Substitutions in a minibinder against a TIGR02450 family Trp-rich protein

The target is a TIGR02450 family Trp-rich protein from an unclassified Ferrovum.

Target sequence, possibly a single domain: MANNINSKKLLLSKWTAVYPTNKEKHHMVIQVIYIDKDHLIPDKIVMEALINHRQWQMDWQELKNTDNWLPGWR

Starting binder sequence: SLSKAERYKLIMKVLEAELKKNPEKIDPDLFESMKSYFDKMKKNFSKKELKKNKKLIKKLEKLVKEIAALLAAAQ

Backbone model:
């Protein structure tokens, strides 16, 4: 099963890690990196863990994996 | 991309809105995050930004105290 994601709503989207490590439970997408100049095709996101402000880049499509990510702060 | 101060302020406001949705079921992990972002926001404001945002800072200080009291009452 996969999360349904409207890519137009990626920026500031809220996410919960299914298996948090280092207390990194709640997250927010703080930036979307696009392939194209018109910002129509997302490629990567910058995810931020709220507890420690740690940021990293990941493929936005990784959020589709329900083994790792739940939409919203739960 | 946003500056650090603008990012912290933005995230802080999203956390504020989230924690106000269900005052009877406040997530302690989200509250700890809110306190951390509030601190980071203040530390990353210039003197001009602190003056400009004085009302917001006072509002958020009050909210932190209210949520802390609600969580203490719930244990």

All structures and outcomes described here reflect how a prediction model sees the interface, and none was measured in a laboratory.

1. With the starting binder as the template, Tyr8Phe/Glu32Leu greatly reduces predicted binding. In helix 1, Tyr8 only grazes target His53, and Phe8 has no consistent partner. In helix 2, Leu32 rests against target Ile51, which the glutamate hardly reaches. The binder shifts, however, separating Val14 from target Met28 and Leu15 from target Leu50, losses that may outweigh the added packing.

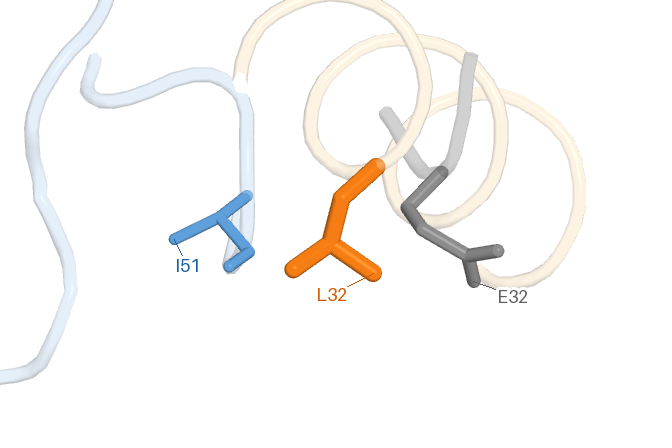
Glu32Leu beside target Ile51, with the old side chain in gray, the new one in orange and the target in blue. Dashes in these pictures mark polar contacts in a single prediction; the description keeps to bonds found in a majority of the models.

2. Predicted binding falls sharply with Ser33Lys, in helix 2. The small serine sits against target Leu50, whereas the lysine variant cannot be placed on the target with confidence. A long, charged side chain probably fits poorly against this nonpolar residue.

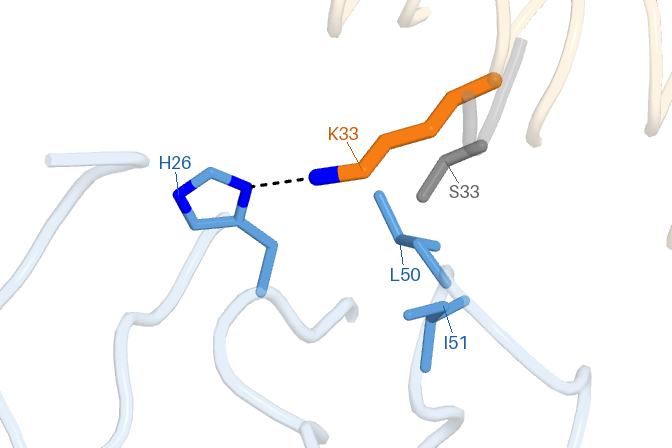
Ser33Lys with target His26, Leu50 and Ile51.

3. The helix 1 pair Ile11Tyr/Val14Trp leaves predicted binding much reduced. Tyr11 keeps the contact with target Met28, but Trp14 lies against target Lys14 instead of Met28 and Trp73. Binder Leu15 loses its packing, and Glu18 its salt bridge to target Lys14. Together, the rings may be too bulky for the helix to sit closely.

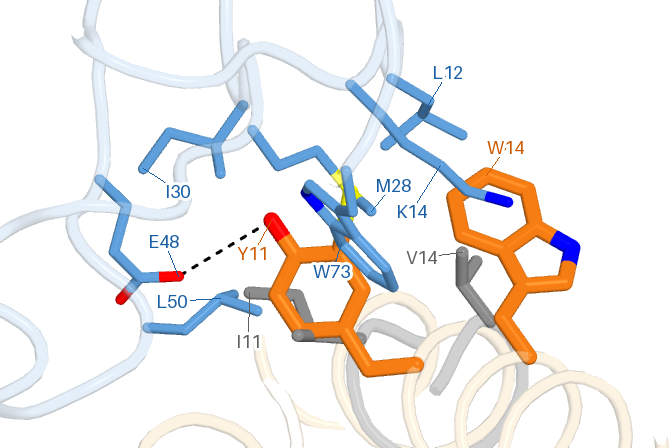
Ile11Tyr/Val14Trp among target Leu12, Lys14, Met28, Leu50 and Trp73.

4. Leu10Phe/Glu18Lys, also in helix 1, strongly reduces predicted binding. In the template, Leu10 touches target Leu12, while Glu18 pairs with target Lys14 and lies against Trp73. The variant has no reliable placement. Repulsion between the new lysine and target Lys14 is a plausible cause, although this round cannot separate the substitutions.

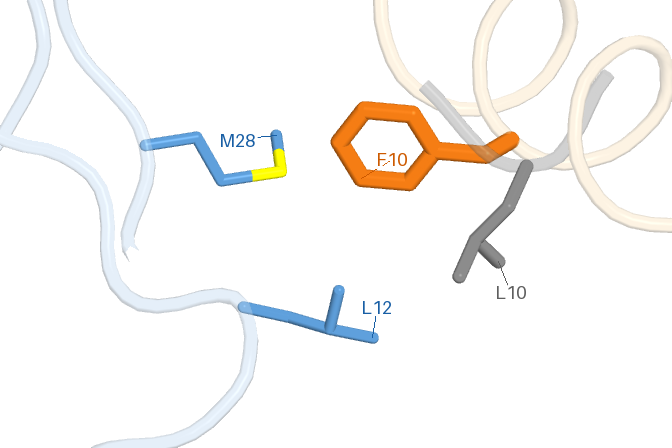
Leu10Phe, overlaid on the template pose, with target Leu12 and Met28.

5. A large reduction in predicted binding follows Leu15Arg. This helix 1 leucine nestles against target Leu50 and Trp73, and with arginine the binding mode becomes uncertain. The likely difficulty is that a charged group must give up water to occupy a hydrophobic site.

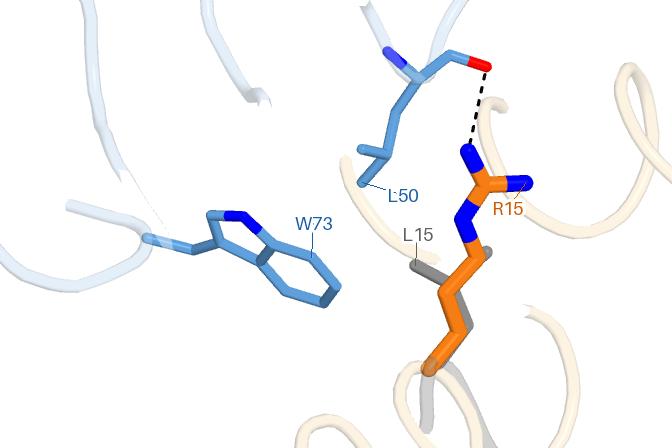
Leu15Arg beside target Leu50 and Trp73.

6. Leu10Lys/Lys40Leu improves predicted binding and becomes the template. Lys10, in helix 1, gives up the leucine's contact with target Leu12. Leu40, in helix 2, meets target His53 as the lysine did, and binder Tyr37 gains a hydrogen bond to that histidine. Leucine may offer the ring a better nonpolar surface, but neither substitution can be credited alone.

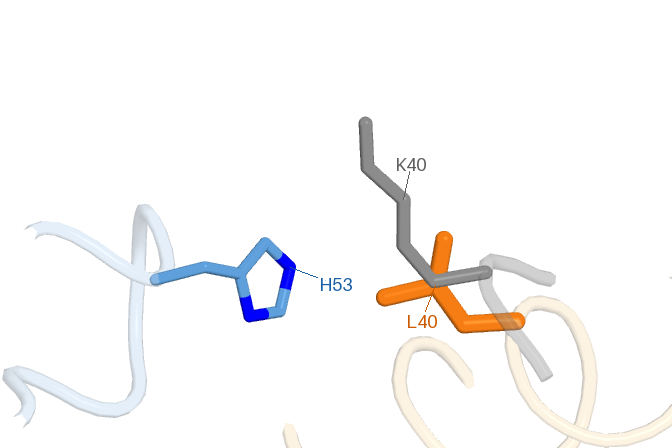
Lys40Leu beside target His53.

7. On the new template, Glu18Gln/Leu30Met reduces predicted binding severely, and no dependable complex emerges. Glutamine lacks the charge with which Glu18 pairs with target Lys14. In helix 2, methionine replaces a branched leucine seated against target His26 and Trp73 with a more flexible chain. Either change could be responsible.

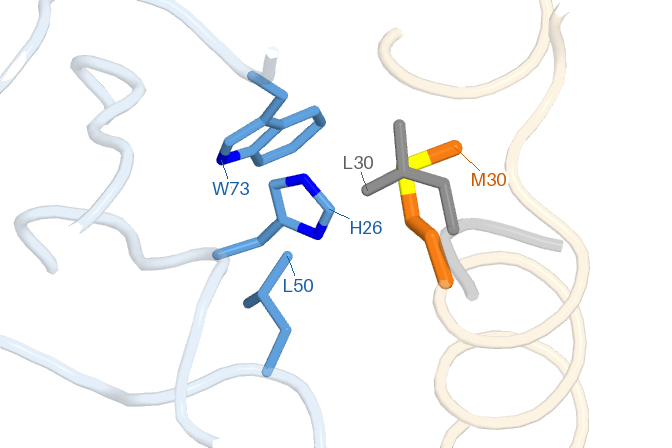
Leu30Met, overlaid on the template pose, with target His26, Leu50 and Trp73.

8. With Glu18Lys alone, predicted binding is greatly reduced. The model can no longer settle on a placement, presumably because a positive side chain now faces target Lys14 where a salt bridge stood. This reversal could therefore account for round 4 without any contribution from Phe10.

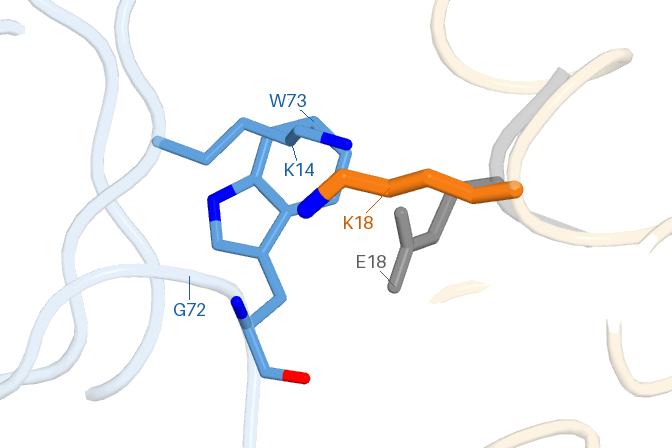
Glu18Lys, overlaid on the template pose, with target Lys14, Gly72 and Trp73.

9. Predicted binding is reduced by Leu15Asp/Leu40Ile. Asp15 keeps none of the leucine's packing against target Leu50 and Trp73, while Ile40 touches target Asn52 as well as His53. The binder moves, losing the Val14 contacts with target Met28 and Trp73 and the Glu18 salt bridge. A short, charged residue at position 15 seems ill suited to holding helix 1 in place.

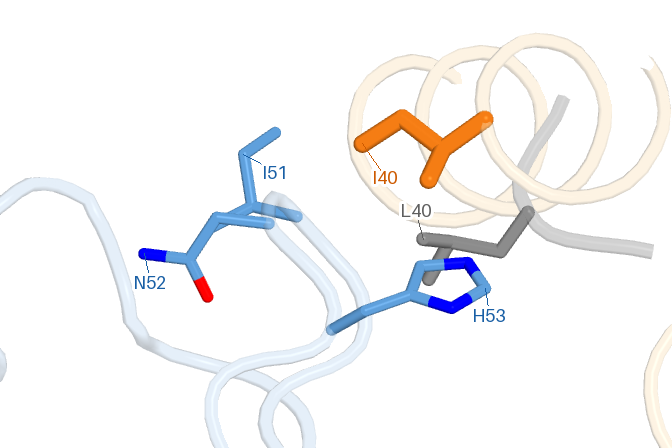
Leu40Ile with target Ile51, Asn52 and His53, the template overlaid on the new pose.

10. Leu15Glu/Leu30Glu brings a steep reduction in predicted binding. Both template leucines contact target Trp73, one from each of the first two helices, and the variant yields no trustworthy arrangement. Two carboxylates are probably poor replacements for the hydrocarbon surface around the indole ring.

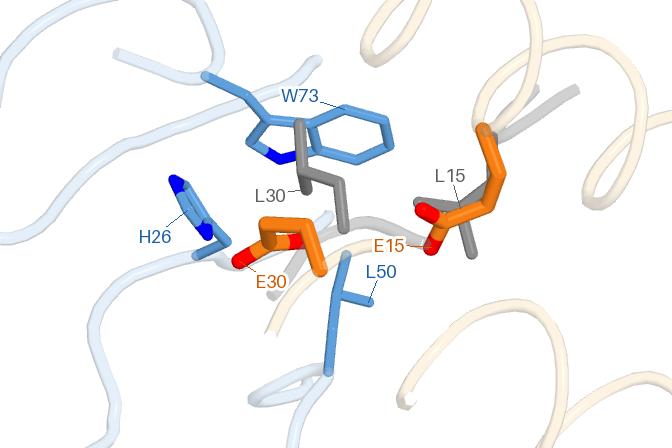
Leu15Glu/Leu30Glu, overlaid on the template pose, with target His26, Leu50 and Trp73.

11. The single substitution Leu30Tyr reduces predicted binding. Tyrosine still reaches target His26 and Trp73, but the binder is displaced: Val14 leaves target Met28, and Ser36 and Tyr37 lose their hydrogen bonds to target His53. Despite new contacts elsewhere, the larger ring appears to be accommodated at a cost to the overall fit.

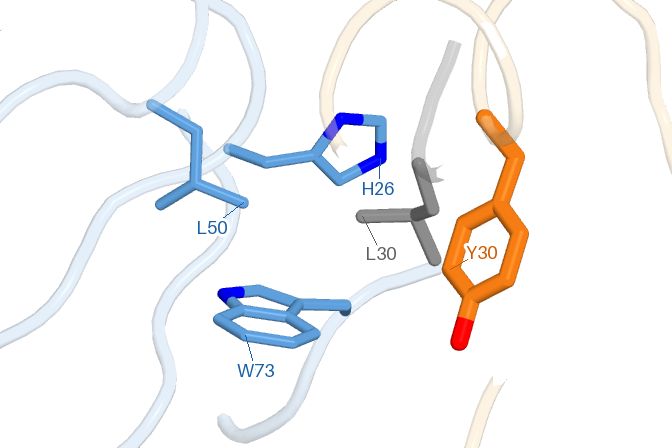
Leu30Tyr with target His26, Leu50 and Trp73.

12. Ser36His, in helix 2, lowers predicted binding. The serine forms a hydrogen bond with target His53, whereas histidine only brushes that residue and Ile51. The bulkier side chain apparently cannot reproduce the short polar contact and supplies little packing in return.

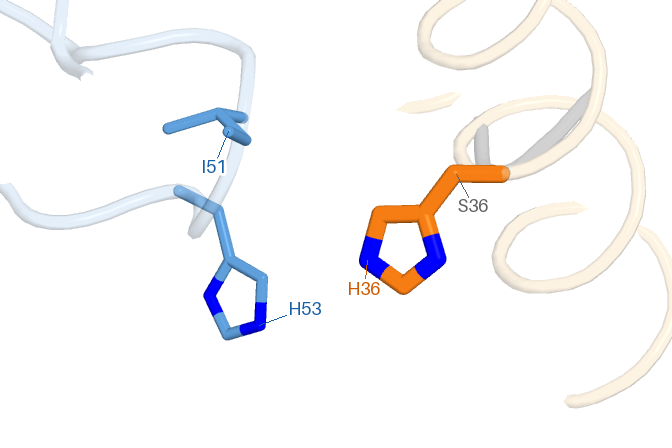
Ser36His beside target Ile51 and His53.

13. With Ile11Leu/Leu30Trp, predicted binding is far below that of the template. Ile11 normally meets target Met28, and Leu30 meets target His26 and Trp73, but the variant's position is too uncertain to assign contacts. Crowding by tryptophan would agree with the tyrosine result, though altered branching at position 11 may also matter.

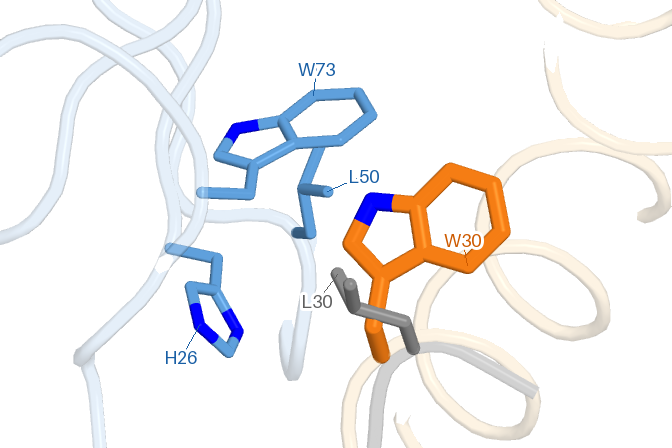
Leu30Trp with target His26, Leu50 and Trp73.

14. Leu30Ile leaves predicted binding essentially unchanged. Isoleucine preserves the packing against target His26 and Trp73, suggesting that this site accepts different branching when size and hydrophobicity are conserved. The template retains leucine.

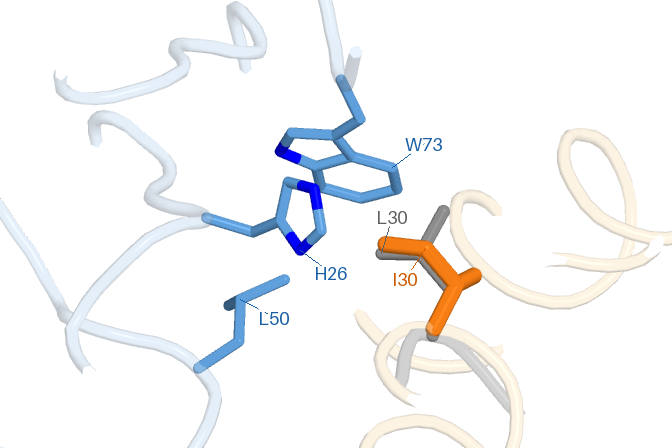
Leu30Ile with target His26, Leu50 and Trp73.

15. Leu15Arg, now made on the template carrying Lys10 and Leu40, again greatly reduces predicted binding. As in round 5, no convincing complex is modelled. The substitutions from round 6 do not appear to compensate for placing a charge beside target Leu50 and Trp73.

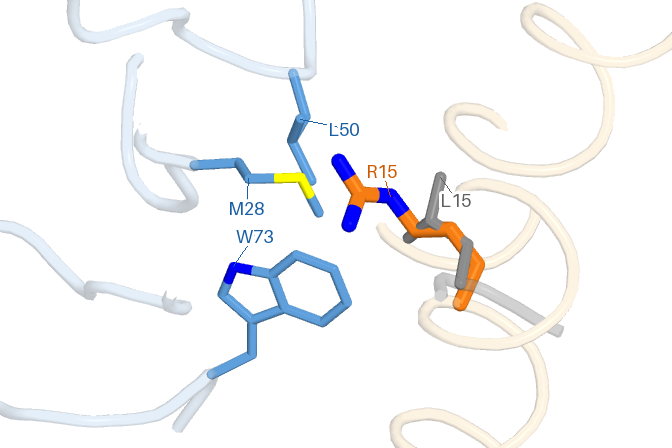
Leu15Arg, overlaid on the template pose, with target Met28, Leu50 and Trp73.

16. Predicted binding drops heavily with Ile11Asp/Ser36Thr. Asp11 still touches target Met28 but brings its negative charge close to target Glu48. Thr36 leans on target Ile51 in place of the serine's hydrogen bond to His53, and binder Tyr37 also loses its bond to that histidine. Repulsion and the loss of a hydrophobic side chain may both contribute, but the threonine's share is unresolved.

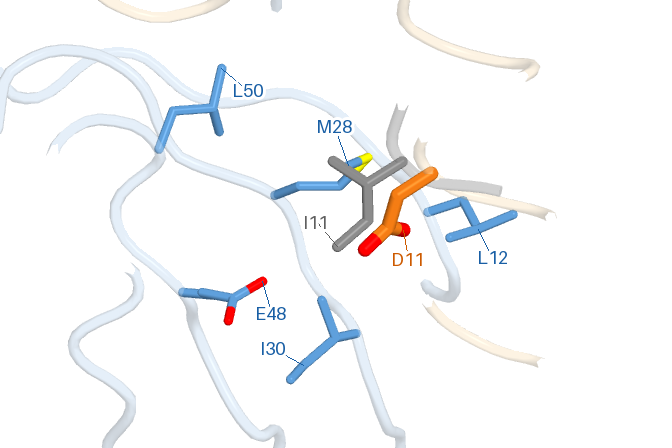
Ile11Asp among target Leu12, Met28, Ile30, Glu48 and Leu50.

17. Leu30Gln causes a large reduction in predicted binding, leaving the binder without a well-defined position. Glutamine is close to leucine in size, so the contrast with isoleucine points to polarity: an amide probably makes a poor packing surface for target His26 and Trp73.

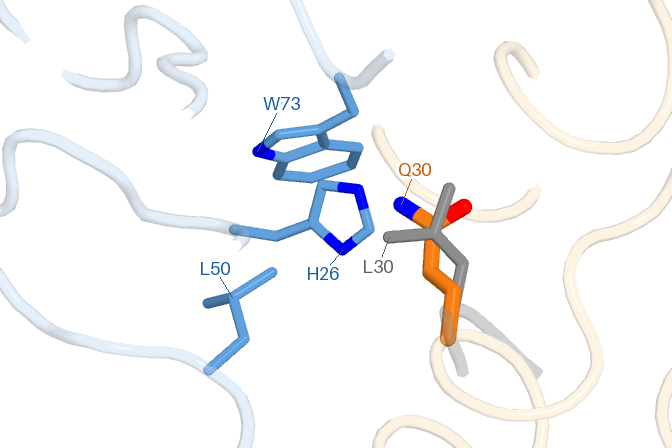
Leu30Gln, overlaid on the template pose, with target His26, Leu50 and Trp73.

18. For Glu18Phe/Asp29Gln, predicted binding is much reduced. Phe18 maintains contact with target Trp73 but cannot form the salt bridge to Lys14, and the binder changes position. Residue 29, in helix 2, is marginal in both models, skimming target His26 before and Lys23 afterwards. The missing charge at position 18 is thus the likelier cause.

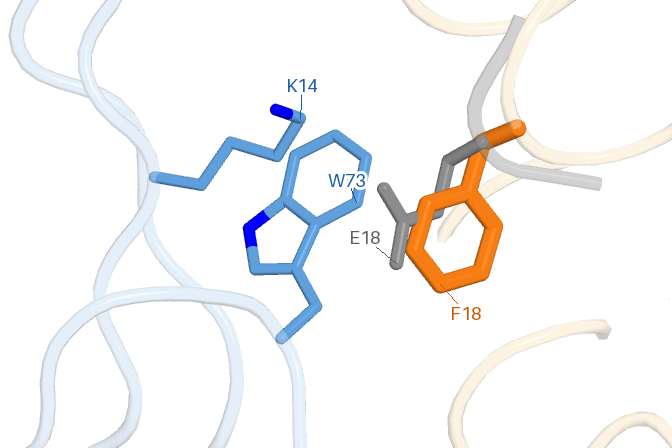
Glu18Phe beside target Lys14 and Trp73.

19. Leu70Met, in helix 3, improves predicted binding and is carried forward. Neither side chain makes a lasting contact with the target, yet the binder settles differently. Lys10 and Ile11 reach target Leu12, and Glu32 forms a salt bridge with target Lys23, while Ser36 and Tyr37 lose their hydrogen bonds to target His53. The contacts do not explain how position 70 produces this improvement.

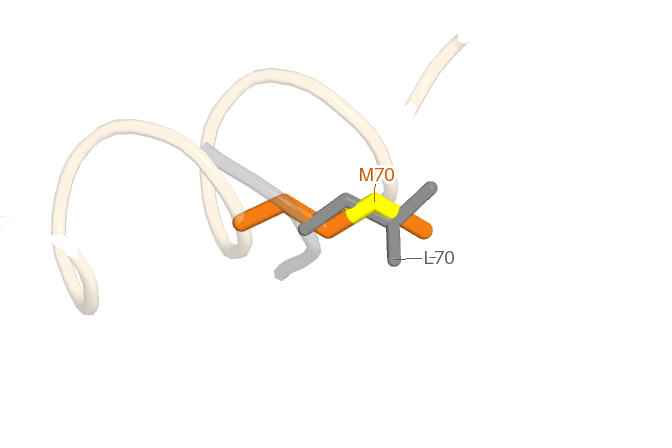
Leu70Met, with no target residue near enough to be drawn.

The best design overall is Leu10Lys/Lys40Leu/Leu70Met, whose predicted binding is greatly improved over the start and whose interface is modelled with confidence.

Final binder sequence: SLSKAERYKKIMKVLEAELKKNPEKIDPDLFESMKSYFDLMKKNFSKKELKKNKKLIKKLEKLVKEIAAMLAAAQ

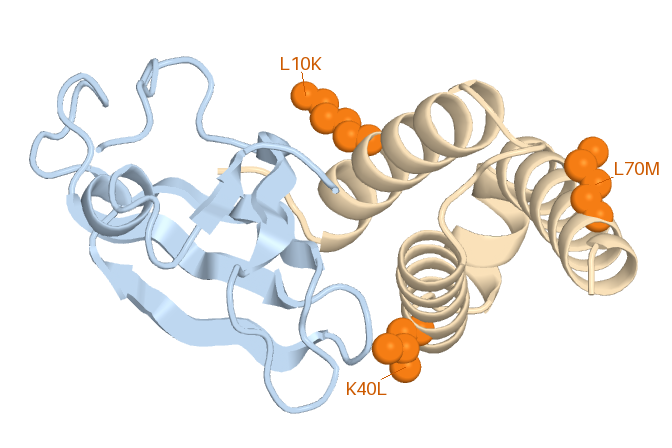
The final complex, with the target in pale blue, the binder in pale orange and side chains that differ from the start as orange spheres.

Against this target, the predictions favor compact hydrophobic side chains around Trp73 and the neighboring strand residues. In the final model, binder Val14, Leu15, Leu30 and Met34 gather at that tryptophan, and Ile11 covers target Leu12 and Met28. Position 30 does best with leucine or isoleucine, and position 15 with leucine rather than a charged residue. Beside this cluster, glutamate is favored at position 18, where it both pairs with target Lys14 and touches Trp73.

Along helix 2, the predictions favor small polar residues at positions 33 and 36, whose serines end up hydrogen-bonded to target His26 and the backbone of Ile51, respectively. Binder Tyr37 bonds to target Glu48 and lies against Leu50 and His53, although it is never varied, and Glu32 pairs with target Lys23. Leu40, against target Asn52 and His53, is favored in combination with Lys10, and Met70 helps from outside the interface. The changes to avoid are charge or polarity in the hydrophobic cluster, large aromatic rings in place of its aliphatic residues, bulky replacements for the two serines, and loss or reversal of the negative charge at position 18.